Recognition of a PqqD family chaperone by a minibinder

The binder covers an exposed strand edge on its target, a PqqD family peptide modification chaperone from Alphaproteobacteria. On one side lies a hydrophobic groove lined by helices, and on the other a sheet face bordered by charged residues. All structures and outcomes here are computed, and no binding has been measured.

Target sequence: MTEFFSFVSKAEKIRCRPEEAGNHLLYNPRTDLLHIVDLRGKQIFDLCDGRAIDDVVREGCALFEGTASTVAAQQVLDFLCALKRRDLVVMR

Starting binder, 69 residues: QIELEELKARVRFRKSSDGNLIVYIYFKDDGKERKRRAIVPMSKIRLLFLVVKNVRGPGDEPEVEVYNQ

Binder L50 and V52 form backbone hydrogen bonds with target I36 and L34, extending the sheet. Binder L47 and F49 lie in the groove around target F79, while binder L4 and V11 rest on the sheet face. Each design is compared with the baseline, the best sequence so far, which is initially this one.

The first design carries D29R, and predicted affinity rises. Binder position 29, in the second strand, makes no lasting contact with the target as either aspartate or arginine. The charge reversal may act through long-range electrostatics or the binder's own fold, but the contacts do not explain it. D29R enters the baseline.

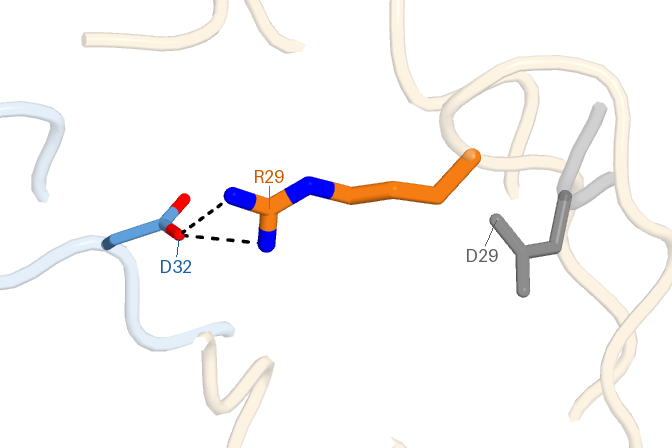
D29R near target D32, with the old binder overlaid on the new pose; old side chains are gray, new ones orange and target residues blue. Here and below, any dashes link polar atoms that lie close in one sampled model; the text follows the consensus of the predictions, so the two can differ.

With I25E, the predicted effect is strongly negative. Binder I25, in the same strand, has no persistent target contact, yet the variant cannot be placed reliably on the target. A charge replacing a hydrophobic, strand-favoring residue may disturb the fold that supports the interface.

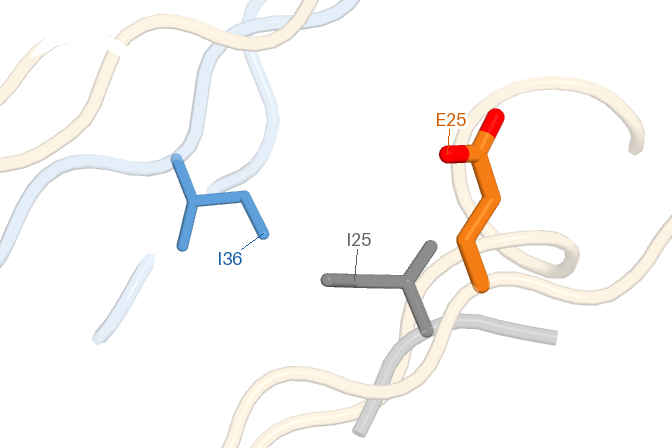
I25E overlaid on the earlier pose, with target I36.

Combining A9F, L48F and L50N makes the modelled interface deteriorate sharply. In the baseline, binder A9 hydrogen-bonds through its backbone to target R17, binder L48 touches target V37, and binder L50 pairs with and rests against target I36. No dependable pose remains. Asparagine is a poor substitute for a hydrophobic strand residue, though either new aromatic ring could also be responsible.

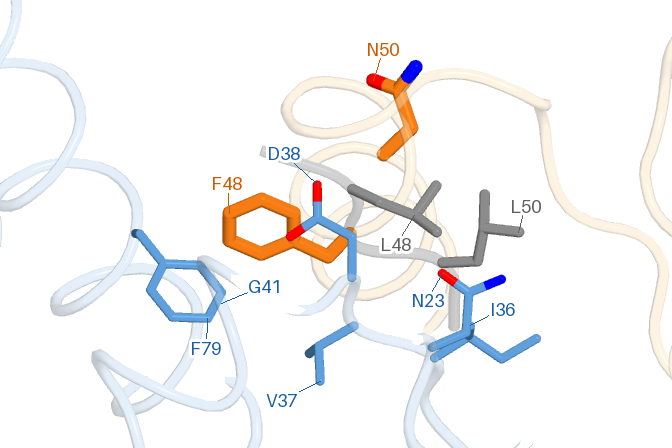
L48F and L50N with target I36, V37, D38 and F79.

Predicted affinity falls steeply with Q1M, L48F and E65Q. Binder Q1 has no regular partner and binder E65 only grazes target R86, leaving binder L48, against target V37, as the most engaged of the three. The binding mode again becomes uncertain. The recurrence of L48F casts suspicion on a rigid ring here, without isolating it.

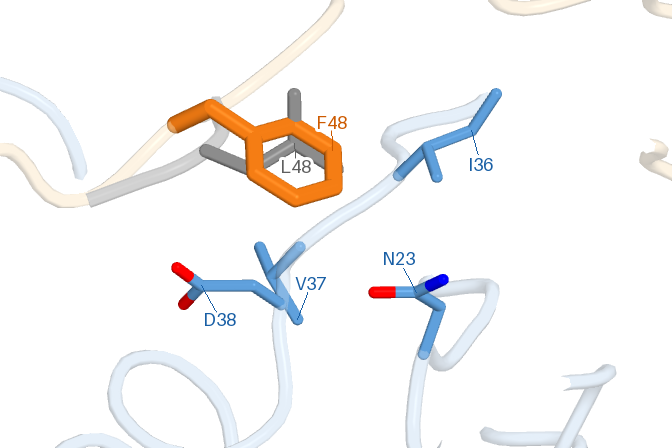
L48F with target I36, V37 and D38.

The next design has A9K, R12K and L48M, and its predicted effect is heavily negative. Binder M48 reaches beyond target V37 to H35 and F79, but binder position 9 loses its backbone bond to target R17, and position 12 its light touch on target E20. Binder V11 and F13 also leave target L25 and N23. Added groove contact apparently does not compensate for a loosened sheet face.

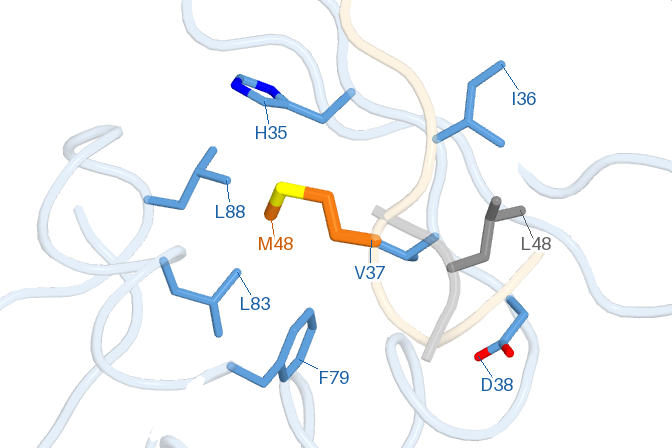
L48M with target H35, V37 and F79.

Under L7M, V11L and V51E, the modelled interface deteriorates greatly. Binder M7 gains contact with target L34, but L11 merely brushes that residue, whereas valine lay on target L25 and I36. Binder E51 forms a salt bridge with target R86 and keeps H35 while losing L33. The ion pair may be a poor exchange for nonpolar packing at these two strand positions.

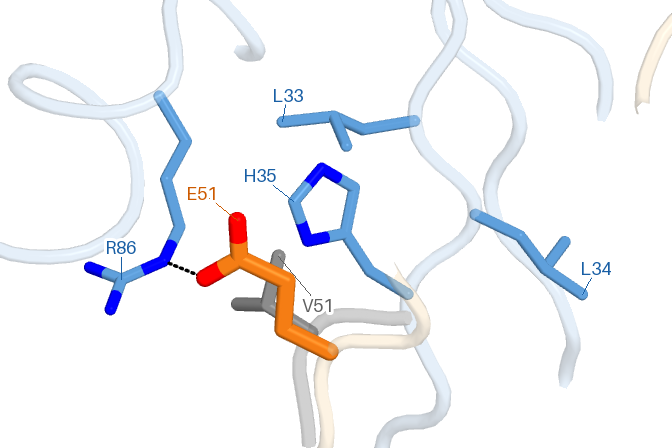
V51E with target L33, H35 and R86.

E3K, K44G and I45L together make predicted affinity fall. The charge reversal at binder position 3 removes a salt bridge with target R15. In the binder's loop, position 44 stays free of the target and L45 picks up target T67. Binder K53 also approaches target R86, a like charge, so less favorable electrostatics is a plausible cause.

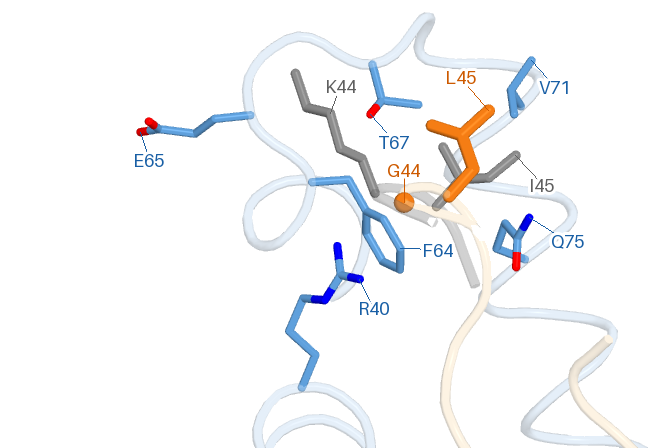
I45L and K44G with target R40, F64 and T67.

For V11Q, F13I and Y67V, the predicted effect is negative and large. Binder V11 and F13 had covered target L25, I36, E20 and N23 between them, while binder Y67 lay on target A82 and hydrogen-bonded to R85. The variant has no convincing pose. Glutamine seems ill suited to the nonpolar patch under position 11, but all three substitutions alter existing contacts.

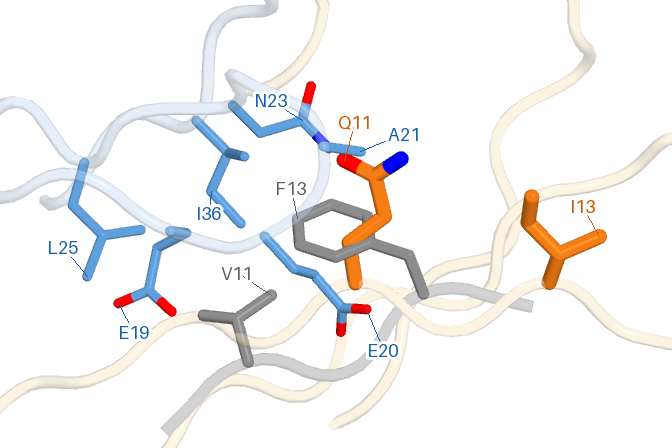
F13I and V11Q overlaid on the earlier pose, with target E20, N23, L25 and I36.

Predicted affinity drops far below the baseline with L4V, L48R and V51D. The original binder residues touch target R17, target V37, and target L33, H35 and R86, respectively, and the complex can no longer be modelled with confidence. Two hydrophobic residues in and beside the pairing strand have become charged, which probably makes them costly to bury. Aspartate also tends to destabilize strands.

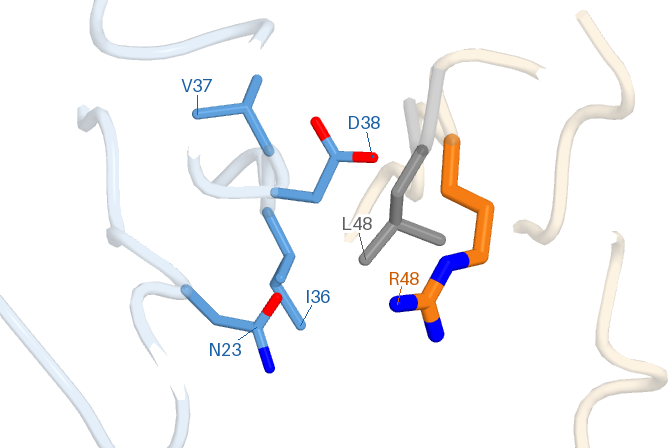
L48R with target I36, V37 and D38.

F49W, L50M and V52I preserve hydrophobic character, yet the modelled interface deteriorates severely. Binder F49 touches target V37 in the baseline, and binder L50 and V52 supply the backbone pairing with target I36 and L34. No trustworthy pose survives. Shape evidently matters here, and a larger ring or altered branching may prevent the strands from closing together.

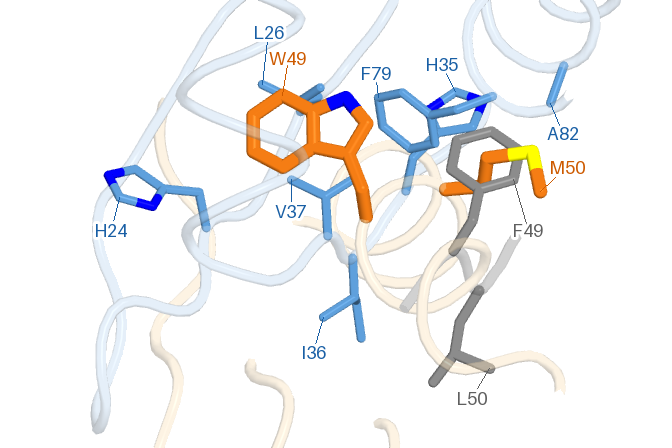
F49W and L50M overlaid on the earlier pose, with target H35, I36, V37 and F79.

The single substitution R46K has a strongly negative predicted effect. In this binder loop, arginine skims target D38 and Q75, whereas lysine settles against Q75 alone. Binder K53 again comes near target R86. These modest shifts do not account for so large a loss from a substitution that conserves charge.

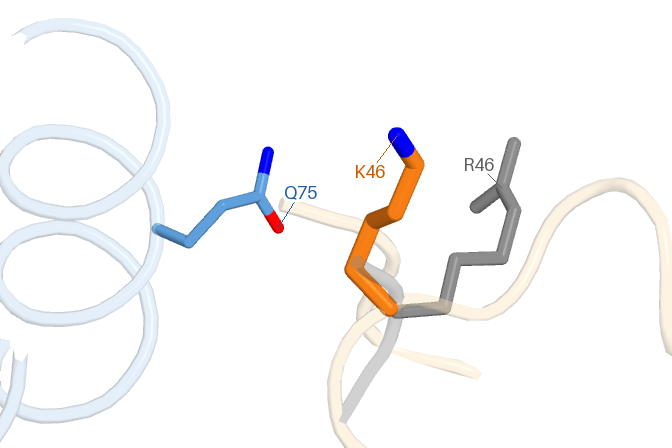
R46K with target Q75.

With E3T, F13V and I45G, the modelled interface improves. Binder T3 gives up the salt bridge to target R15, and V13 retains only a trace of phenylalanine's contacts, at target N23. Binder G45 lightly meets target R40, F64 and Q75. Binder L4 gains target C16 and binder V11 a backbone bond to target E19, although binder L48 leaves target V37. Smaller side chains may let their neighbors seat better, and the R15 bridge appears dispensable. All three substitutions join the baseline.

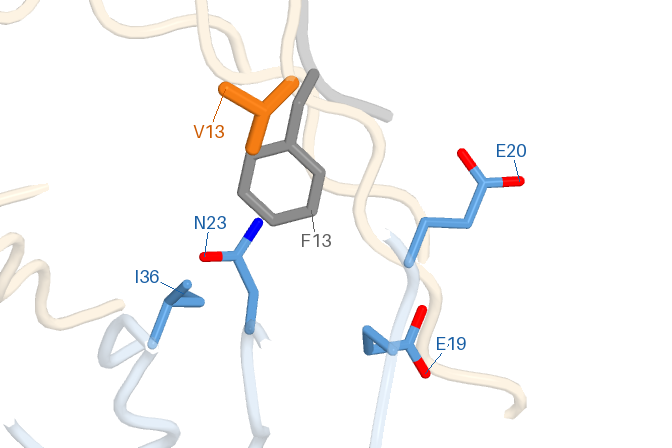
F13V with target E19, E20, N23 and I36.

R10G, V13L and R46Y send predicted affinity steeply down. Binder G10 loses the salt bridge to target E19, and Y46 lies on target Q75 in place of a backbone bond to target R40. Binder L13 spreads over target E19, L25 and I36, while binder V11 loses L25 and the backbone bonds to target R17 and E19 disappear. Leucine may displace its neighbor, or glycine may slacken the strand.

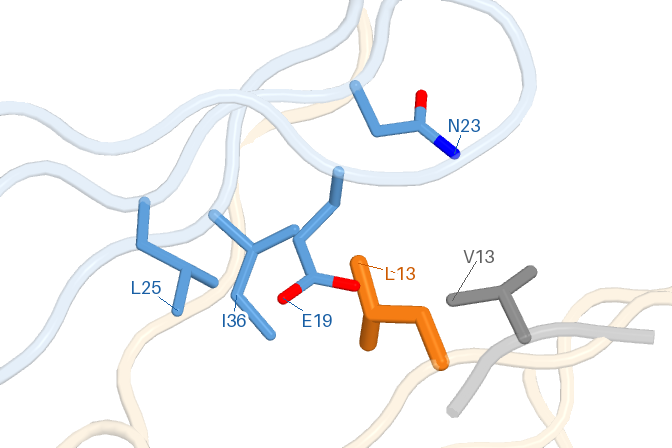
V13L with target E19, L25 and I36, the old binder overlaid on the new pose.

The predicted effect of A9V, K44P and Y67E is positive. Binder V9 keeps the backbone bond to target R17 and adds nonpolar contact with L34, while binder P44 remains clear of the target. Binder E67 still touches target A82 and now forms salt bridges with R85 and R86, a natural match for this basic helix. Binder L48 regains target V37 and binder F49 reaches target L83. Binder E65 loses its bridge to target R86, and binder V11 and R46 lose backbone bonds. Credit cannot be divided, and the three substitutions are carried forward together.

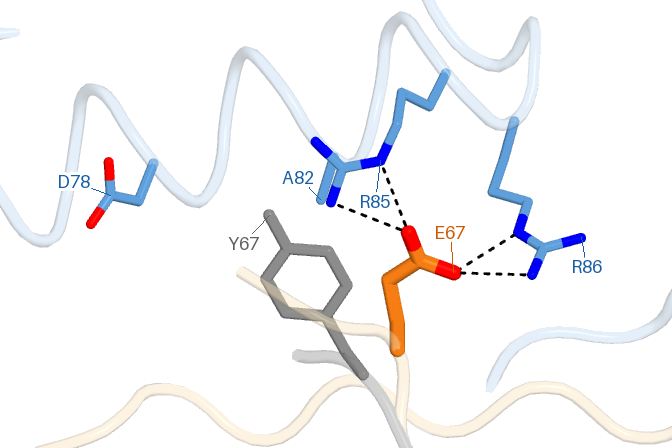
Y67E with target A82, R85 and R86.

The modelled interface deteriorates with I2R, V13P and R14E. Binder R2 keeps little of isoleucine's contact with target Y27, and P13, which lacks a backbone NH, only grazes target A21 and N23. Binder E14 forfeits the salt bridge to target E20, and the bridge from binder R10 to target E19 also breaks. This acidic edge probably prefers basic partners, though proline may distort the strand as well.

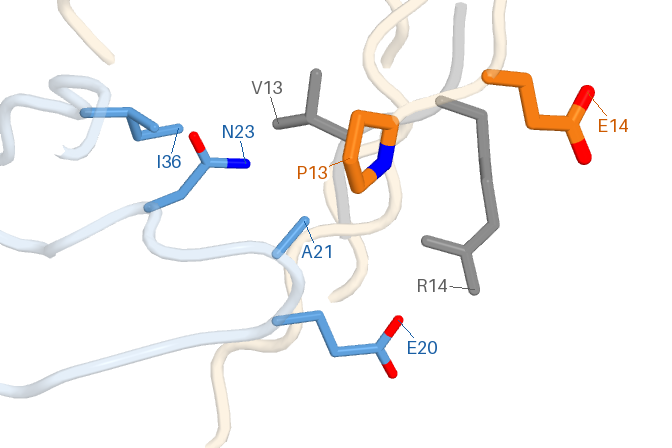
V13P and R14E with target E20, A21 and N23.

K28E, S43K and R46S leave predicted affinity essentially unchanged. Binder positions 28 and 43 stay off the target, and S46 keeps faint contacts with target D38 and Q75 while dropping R40 and D78. Binder V11 and V52 lose some packing. In this setting arginine at 46 is evidently not essential, despite the lysine result. The baseline is retained.

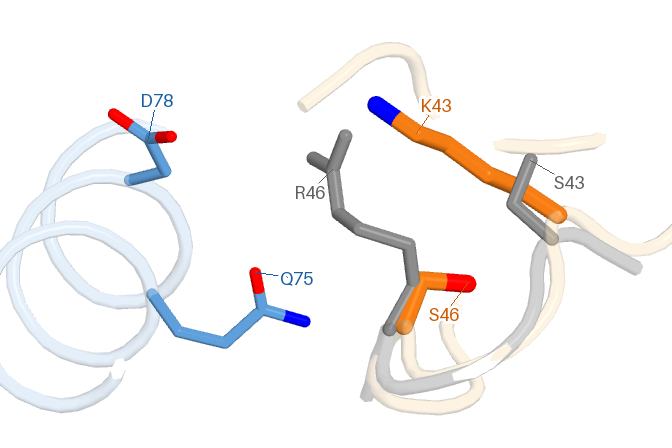
R46S and S43K with target Q75 and D78.

On its own, V55Y has a negative predicted effect. The binder's tyrosine preserves valine's contact with target L34 and adds hydrogen bonds to target D32, including its backbone. Other binder residues gain contacts too, but binder R56 no longer rests on D32. Tyrosine may displace a better partner for that aspartate.

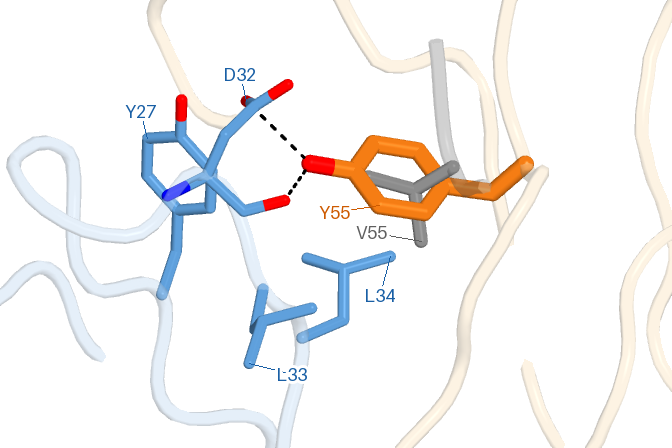
V55Y with target Y27, D32 and L34.

The best design overall therefore combines E3T, A9V, F13V, D29R, K44P, I45G and Y67E. Its modelled interface is confidently placed and greatly improved over the start.

Final binder: QITLEELKVRVRVRKSSDGNLIVYIYFKRDGKERKRRAIVPMSPGRLLFLVVKNVRGPGDEPEVEVENQ

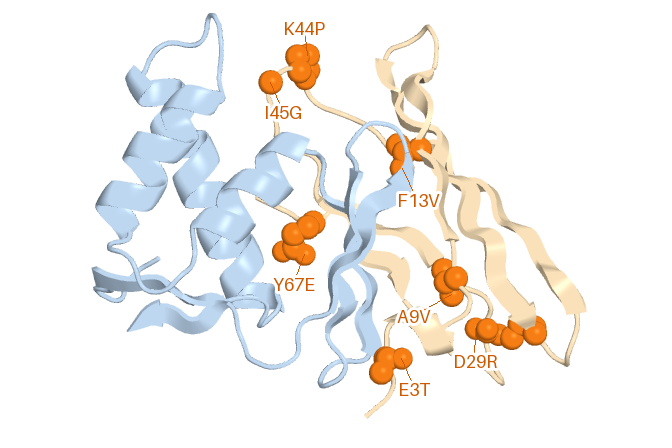
The final complex, with the target pale blue, the binder pale orange and side chains that differ from the start as orange spheres.

The predictions favor a binder that pairs with target L34 and I36 through an intact hydrophobic strand. Binder L50 and V52 make the backbone bonds, V51 covers target L33 and H35, and L47, L48 and F49 occupy the groove around target V37 and F79. On the sheet face, they favor leucine at binder position 4 and compact valines at 9, 11 and 13, with V11 on target L25 and I36. Around the rim they favor complementary charges: binder R10, R12 and R14 facing target E19 and E20, binder R56 facing target D32, and binder E67 facing target R85 and R86.

The models argue against charge or added bulk at binder positions 48 to 52, a charge at 25, lysine at 46 and tyrosine at 55. Only the last three were tested singly, so the other preferences are less certain. New contacts alone are a poor guide to predicted affinity, since several designs gain them while loosening those already in place.